User: The target is a YiiD C-terminal domain-containing protein from a Xanthomonadales bacterium, possibly just one domain of it: MFNLEKLVAEMRETIPLTRSMALEGLRYDGNELILTVPLAPNVNDKGCAFGGSLACLATVTGWGLLRLALAEQGHAADLYIQDQQTRFLAPAWGRLYARCHWTSSEKATFLSAYAARGKARAAVHVACTSDDLEVCTMEARYAALTPGSNRPASQPAE

The starting design is a 76-residue minibinder: DEHEARTIAIYFEAVKQVAKDLGVTEELTAEVKRNKHGLLVGFLNGDGVDLDFDEDEADEEVFKDLYAIVKAILEQ

A model of the two together, with the target as the first chain:
């Protein structure tokens, strides 16, 4: 069964930046995903969190929530971020956490659209914290598409 | 705007047509609201219906998709 551990393993295998960030999974309960990274590989020139790392952490957390929902329904979708707005609220001096949640109704709405259309979009809010302080928020939209529908035509890899 | 108004109209037409096709005689609650992200969402007896369609999608395809979603909700 595809789960939090398999999600993070897949991300680290297929999205190399997540290895450099030392991405870890903290918790998934079906409606909420929490991912985390240590501060040390994600510092800026001042020793607090690099804004780019916070944005990346938020991005993969929203992505991961949707990826898990699709997998629970047996859907093999290609999943893309369409747009995002990240707001940096305070410097982060400790371990970074990103939380993304949606209601069962929002989840069902997204999944029913994908089941009917072979594509769906969802907007999410991600809150990033460090030392129990909200240091960053992200609003983003993602698109789930039928596999291969948004890629160049495949040719033999020979 | 005009795209949103068109999509809303098609949603209500799909609800009406599915209800007719399934023989639903009971009162249905069909609504359209904006969610916390500012996006239009349809509701049918409390179940969400995604109304996020591209402006260049043909009305016939939008109707077909909404018909399928609404039918699935009403057949539960």

Where does it sit?

Advisor: It lies against a target helix running through Ser104 to Arg117, and the neighbouring strands carrying Lys119, Arg121 and Arg141. All structures and binding effects here are computational inferences rather than observations. Residues named with numbers up to 76 are the binder's, and higher ones are the target's. The starting design is the first reference.

User: Report the expected outcome of Asp50 to Met, Asp54 to Gln and Glu57 to Tyr.

Advisor: Binding is likely impaired relative to the reference. Asp50, on strand 3, rests against Ala113. In the following loop, Asp54 forms a salt bridge with Arg121, and Glu57 with Arg117 and Lys119. The variant cannot be placed reliably, but stripping acids from beside this basic patch plausibly costs attraction.

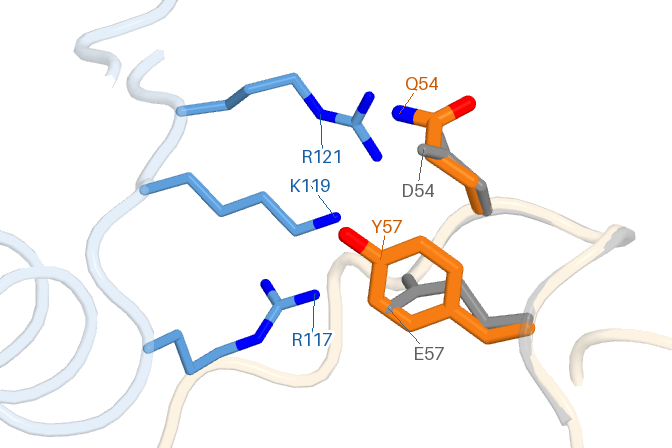
Glu57 to Tyr and Asp54 to Gln, overlaid on the earlier pose near Arg117, Lys119 and Arg121, with old side chains gray, new ones orange and target residues blue. Only one of the repeated predictions is pictured each time, with dashes for its possible hydrogen bonds; some don't hold up in repeat predictions, and the text doesn't count them.

User: What's the verdict on Leu39 to Glu, Asp47 to Thr and Asp65 to Ala?

Advisor: Very favourable: predicted binding improves greatly. On strand 2, Leu39 only grazes Ala123 and Arg141, whereas Glu39 forms salt bridges with Arg121 and Arg141. On strand 3, Thr47 meets Ser105, where Asp47 has no lasting contact. On helix 2, Ala65 gives up the salt bridge to Arg117 but still leans on it.

The pose also shifts. His37 leaves Ala123 and Val124 for Arg141, Asp50 pairs with Arg121, and Asp52 gains a backbone hydrogen bond to Arg117. Placing an acid between arginines is an appealing explanation, though no edit is isolated. This variant becomes the reference.

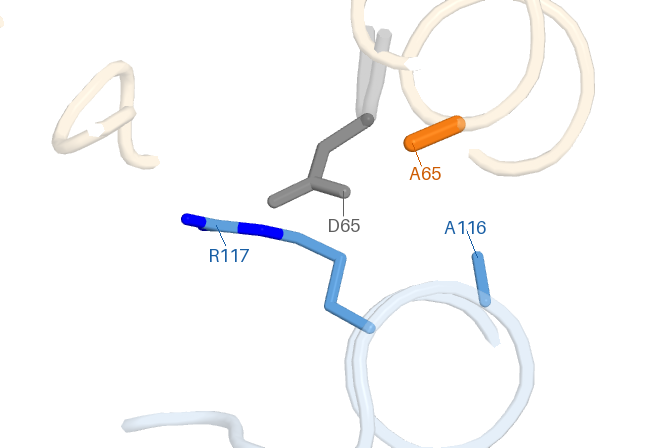
Asp65 to Ala, with the target's Ala116 and Arg117.

User: Do Glu39 to Asn, Phe53 to Ile and Ala65 to Leu make the binder stick better?

Advisor: No, they make predicted binding much worse, leaving no dependable pose. Asn lacks the charge that Glu39 offers Arg121 and Arg141. Loop residue Phe53 and Ala65 both touch Arg117, so losing the flat ring or enlarging the alanine may also spoil the fit.

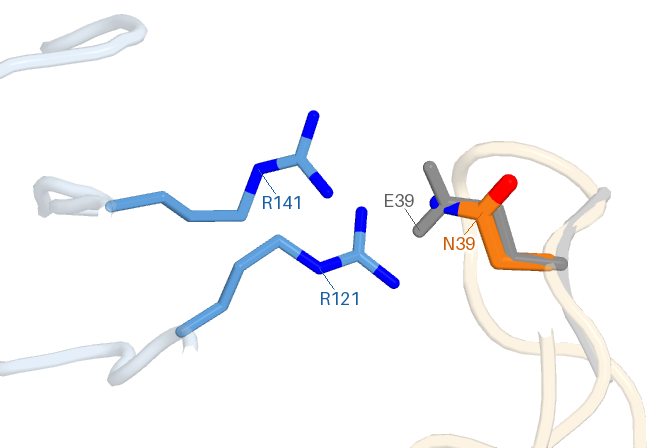
Glu39 to Asn, overlaid on the earlier pose near Arg121 and Arg141.

User: Judge the variant with Ile8 to Thr, Tyr11 to Phe and Ile73 to Leu: does binding drop?

Advisor: No, it is predicted to climb. Positions 8 and 11, on helix 1, have no persistent target contact before or after. On helix 2, Ile73 touches Thr109, while Leu73 touches Ser105, and Asp52 now also nestles against Arg121. Leucine's different branching may seat the helix better, although the helix 1 edits could act indirectly. All three carry forward into the new reference.

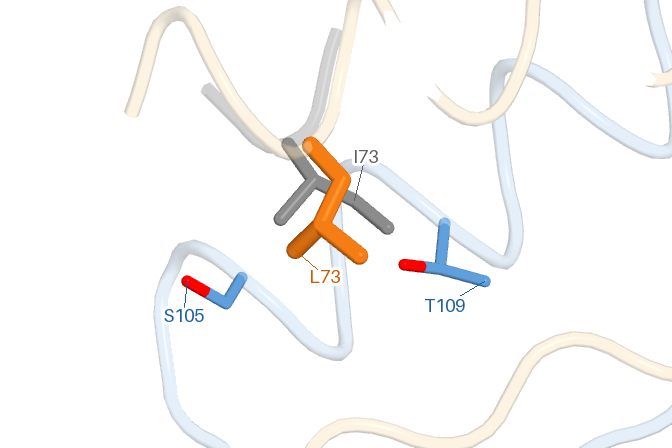
Ile73 to Leu, with the target's Ser105 and Thr109.

User: What is expected from Glu39 to Asp, Asp52 to Asn and Gln76 to Arg?

Advisor: Binding is likely much impaired, and the placement is uncertain. Asp39 keeps the charge but may be too short to reach Arg121 and Arg141. Asn52 neutralises a loop acid that pairs with Arg117 and Arg121. Arg76 puts a long, positive side chain where the terminal Gln76 lies against Ser104, Ser105 and Ala108.

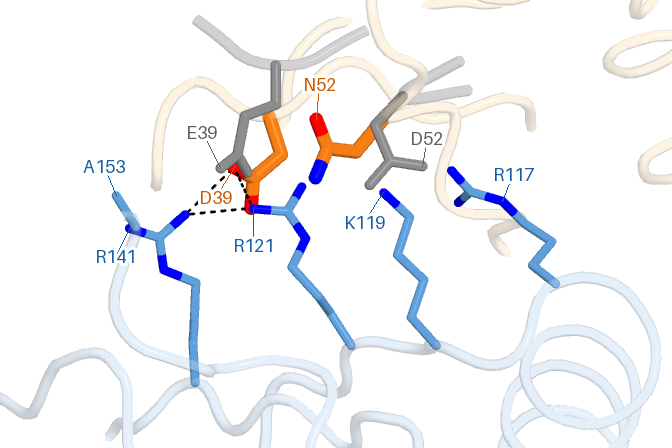
Asp52 to Asn and Glu39 to Asp, with Arg117, Lys119, Arg121 and Arg141.

User: What's the verdict on Asp52 to Asn, Leu73 to Ala and Gln76 to Asp?

Advisor: Strongly unfavourable, with much weaker predicted binding. Asn52 keeps the backbone hydrogen bond to Arg117 but loses its salt bridge there and its hold on Arg121. Ala73 trades packing against Ser105 for a backbone hydrogen bond. Asp76 touches Ser104 and hydrogen bonds to the Ser105 backbone, but leaves Ala108, which Ala72 now contacts. The new hydrogen bonds apparently cannot make up for the lost charge pairing and packing.

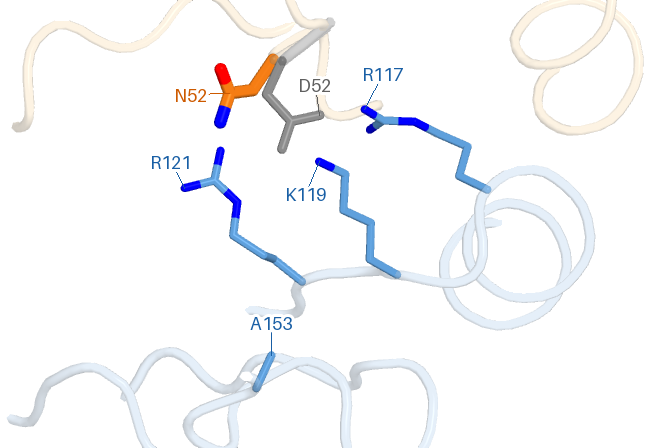
Asp52 to Asn, with the target's Arg117, Lys119 and Arg121.

User: Would Ala65 to Asp, Ile69 to Thr and Gln76 to Arg strengthen binding?

Advisor: No, the prediction is far worse, with no settled binding mode. Ile69, on helix 2, covers Ser112 and Ala113, and the smaller, more polar threonine may cover them poorly. The other edits disturb the Ala65 contact with Arg117 and the Gln76 contact around Ser105, so the cause is unresolved.

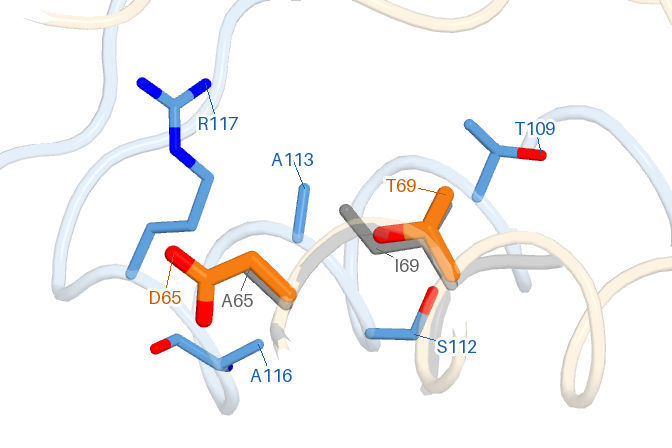
Ile69 to Thr and Ala65 to Asp, overlaid on the earlier pose near Ser112, Ala113, Ala116 and Arg117.

User: Judge Val49 to Phe, Leu73 to Tyr and Gln76 to Met: does binding fall?

Advisor: Yes, it falls sharply in the prediction. Val49, on strand 3, just brushes Thr109, while Leu73 and Gln76 meet the start of the target helix around Ser105. Aromatic rings may crowd this surface, and Met lacks glutamine's polar amide, but there is no trustworthy pose to check either idea.

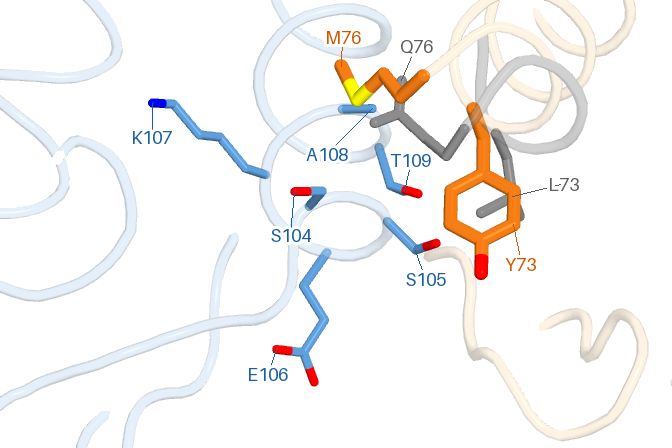
Gln76 to Met and Leu73 to Tyr, overlaid on the earlier pose near Ser104, Ser105, Ala108 and Thr109.

User: Give the expected outcome of His37 to Ser, Ala68 to Trp and Gln76 to Lys.

Advisor: Binding is likely far poorer than the reference, with the new contacts undetermined. Ser may be too small to replace the loop's His37 against Arg141. Ala68, on helix 2, skims Ser112 and Ala116, where tryptophan may not fit. Lys76 brings positive charge near the target's Lys107.

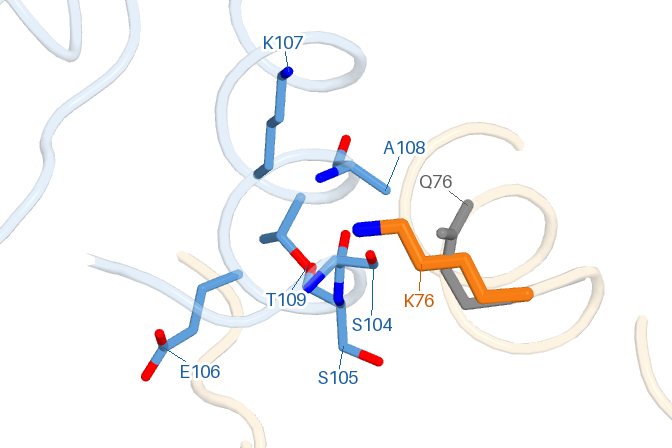
Gln76 to Lys, overlaid on the earlier pose near Ser104, Ser105, Lys107 and Ala108.

User: And the verdict on Glu39 to Ser, Val49 to Ile and Gln76 to Lys?

Advisor: Very unfavourable: modelled binding is much weaker, and no clear pose emerges. Ser39 cannot form salt bridges with Arg121 and Arg141. That seems a bigger change than adding a carbon at position 49 beside Thr109, though replacing Gln76 may also contribute.

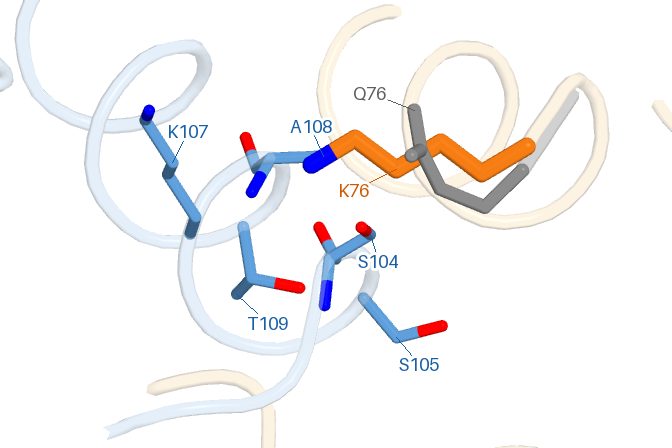
Gln76 to Lys, overlaid on the earlier pose near Ser104, Ser105, Ala108 and Thr109.

User: Does the binder hold on better with Glu39 to Lys, Asp50 to Thr and Phe53 to Gly?

Advisor: No, it is expected to bind far worse, without a reliable placement. Lys39 reverses the charge facing Arg121 and Arg141, Thr50 removes another acidic partner of Arg121, and Gly53 deletes the ring against Arg117. Repulsion and lost packing could both matter.

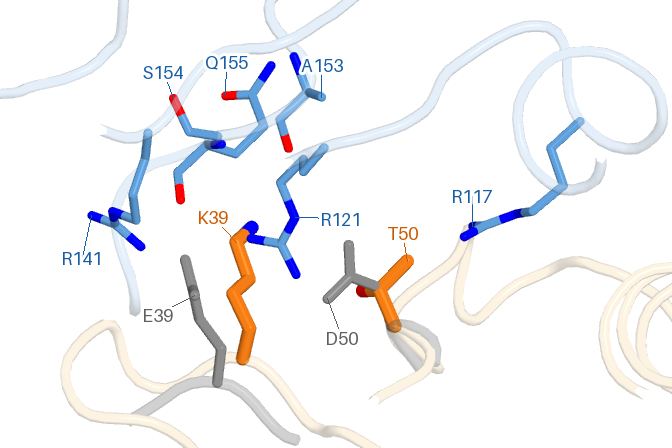
Asp50 to Thr and Glu39 to Lys, overlaid on the earlier pose near Arg117, Arg121 and Arg141.

User: Judge Glu39 to Lys, Glu57 to Ser and Ala72 to Met: does binding drop?

Advisor: Yes, predicted binding drops steeply, and the pose is unresolved. In this reference Glu57 has only a glancing contact with Arg117, as does Ala72, on helix 2, with Ala108 and Ser112. The charge reversal at position 39 is therefore the leading suspect, although Met72 could crowd the target helix.

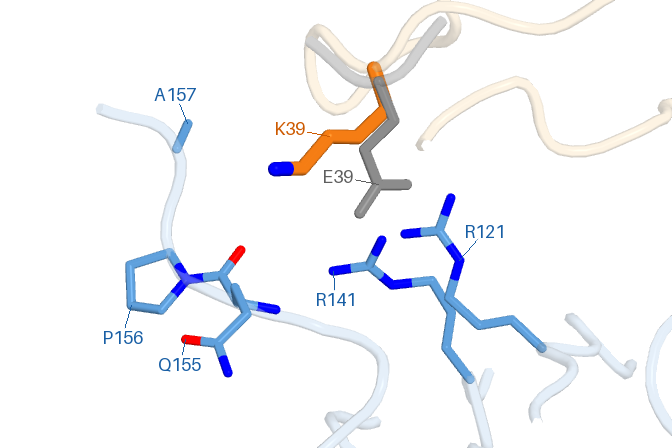
Glu39 to Lys, overlaid on the earlier pose near Arg121 and Arg141.

User: Report the expected outcome of Glu39 to Ser, Asp50 to Glu and Gln76 to Met.

Advisor: Binding is likely heavily impaired, with no firm pose. Glu50 stays acidic, but its extra length may misalign the pairing with Arg121, which also loses Glu39 as a partner. Met76 replaces the amide beside Ser104 and Ser105 with a nonpolar tip.

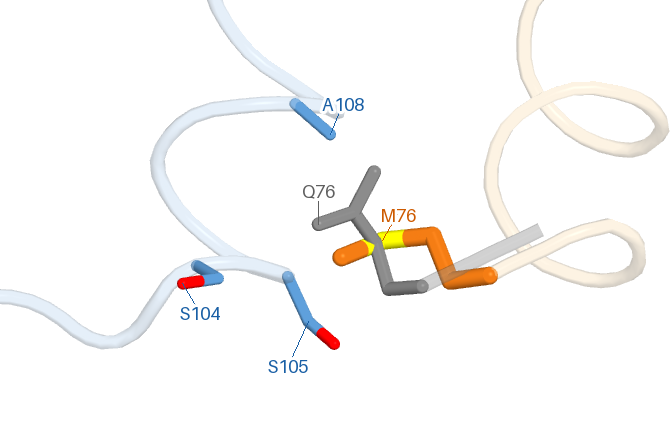
Gln76 to Met, with the target's Ser104, Ser105 and Ala108.

User: What's the verdict on Thr47 to Arg, Ile69 to Thr and Ala72 to Gly?

Advisor: Strongly unfavourable in the prediction, and the new contacts cannot be read with confidence. Arg47 is far larger than the threonine against Ser105. Thr69 offers Ser112 and Ala113 less nonpolar surface, and Gly72 may loosen helix 2. The acids facing the arginines all remain, which suggests they are not sufficient alone.

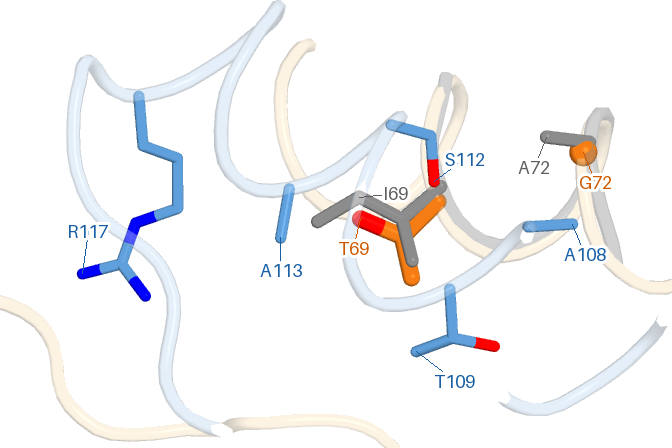
Ile69 to Thr and Ala72 to Gly, overlaid on the earlier pose near Ala108, Ser112 and Ala113.

User: Do His37 to Trp, Phe53 to Val and Ile69 to Arg improve binding?

Advisor: No, computed binding is much worse, with no convincing arrangement. Trp37 adds bulk at Arg141, and Val53 removes the aromatic face against Arg117. Arg69 puts a charge over Ser112 and Ala113, near Arg117, where a nonpolar side chain probably fits better.

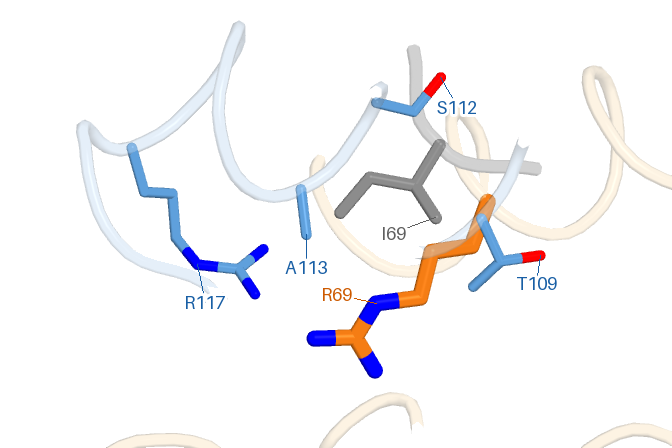
Ile69 to Arg, with the target's Thr109, Ser112, Ala113 and Arg117.

User: Judge Ala58 to Ser, Ala65 to Asp and Leu73 to Ile: does binding drop?

Advisor: Yes, it is predicted to drop. Loop position 58 has no stable target contact either way. Asp65 touches Ala116 as well as Arg117, but does not regain the starting design's salt bridge. Ile73 moves from Ser105 back to Thr109, and Asp52 loses its packing against Arg121. This mirrors the earlier Ile73 to Leu variant and supports leucine here, without isolating it.

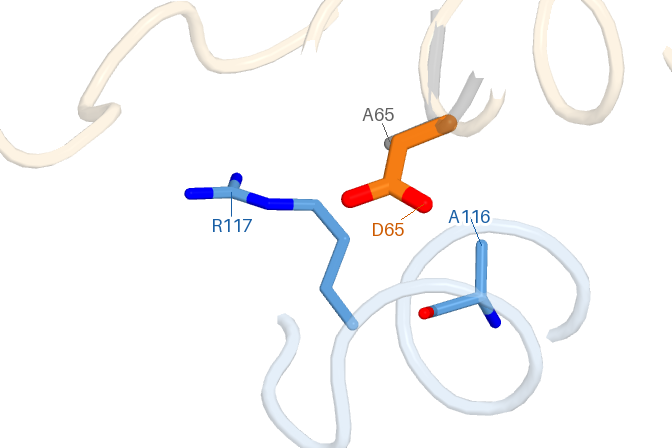
Ala65 to Asp, with the target's Ala116 and Arg117.

User: Which design is best overall, and what does this target want?

Advisor: The best carries Leu39 to Glu, Asp47 to Thr and Asp65 to Ala, together with Ile8 to Thr, Tyr11 to Phe and Ile73 to Leu. It is predicted to bind far better than the start, with a confidently modelled interface.

Its sequence is: DEHEARTTAIFFEAVKQVAKDLGVTEELTAEVKRNKHGELVGFLNGTGVDLDFDEDEADEEVFKALYAIVKALLEQ

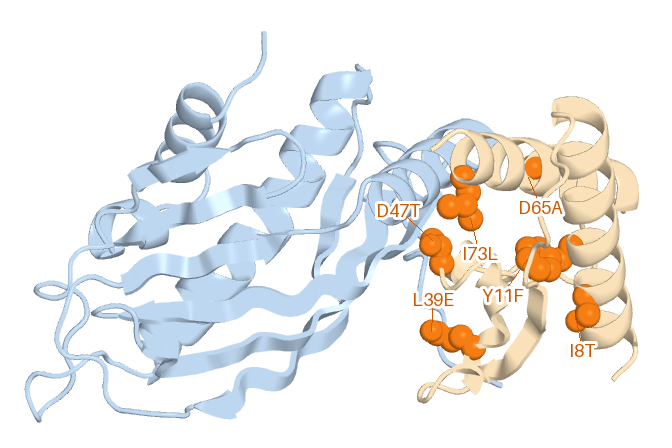
The whole final complex, with the target pale blue, the binder pale orange and side chains that differ from the start as orange spheres.

The predictions favour acids placed to reach the target's arginines: Glu39 for Arg121 and Arg141, Asp50 for Arg121, and Asp52 for Arg117 and Arg121. Rings lie alongside, with His37 against Arg141 and Phe53 against Arg117. Along the target helix, they favour small Ala65 at Arg117, nonpolar Ile69 over Ser112 and Ala113, and Leu73 with the neutral, polar Thr47 and Gln76 around Ser105.

Because the edits come in groups, individual preferences remain inferences. The pattern argues against neutralising, reversing or resizing those acids, replacing the rings or Gln76, and adding bulk or positive charge against the target helix.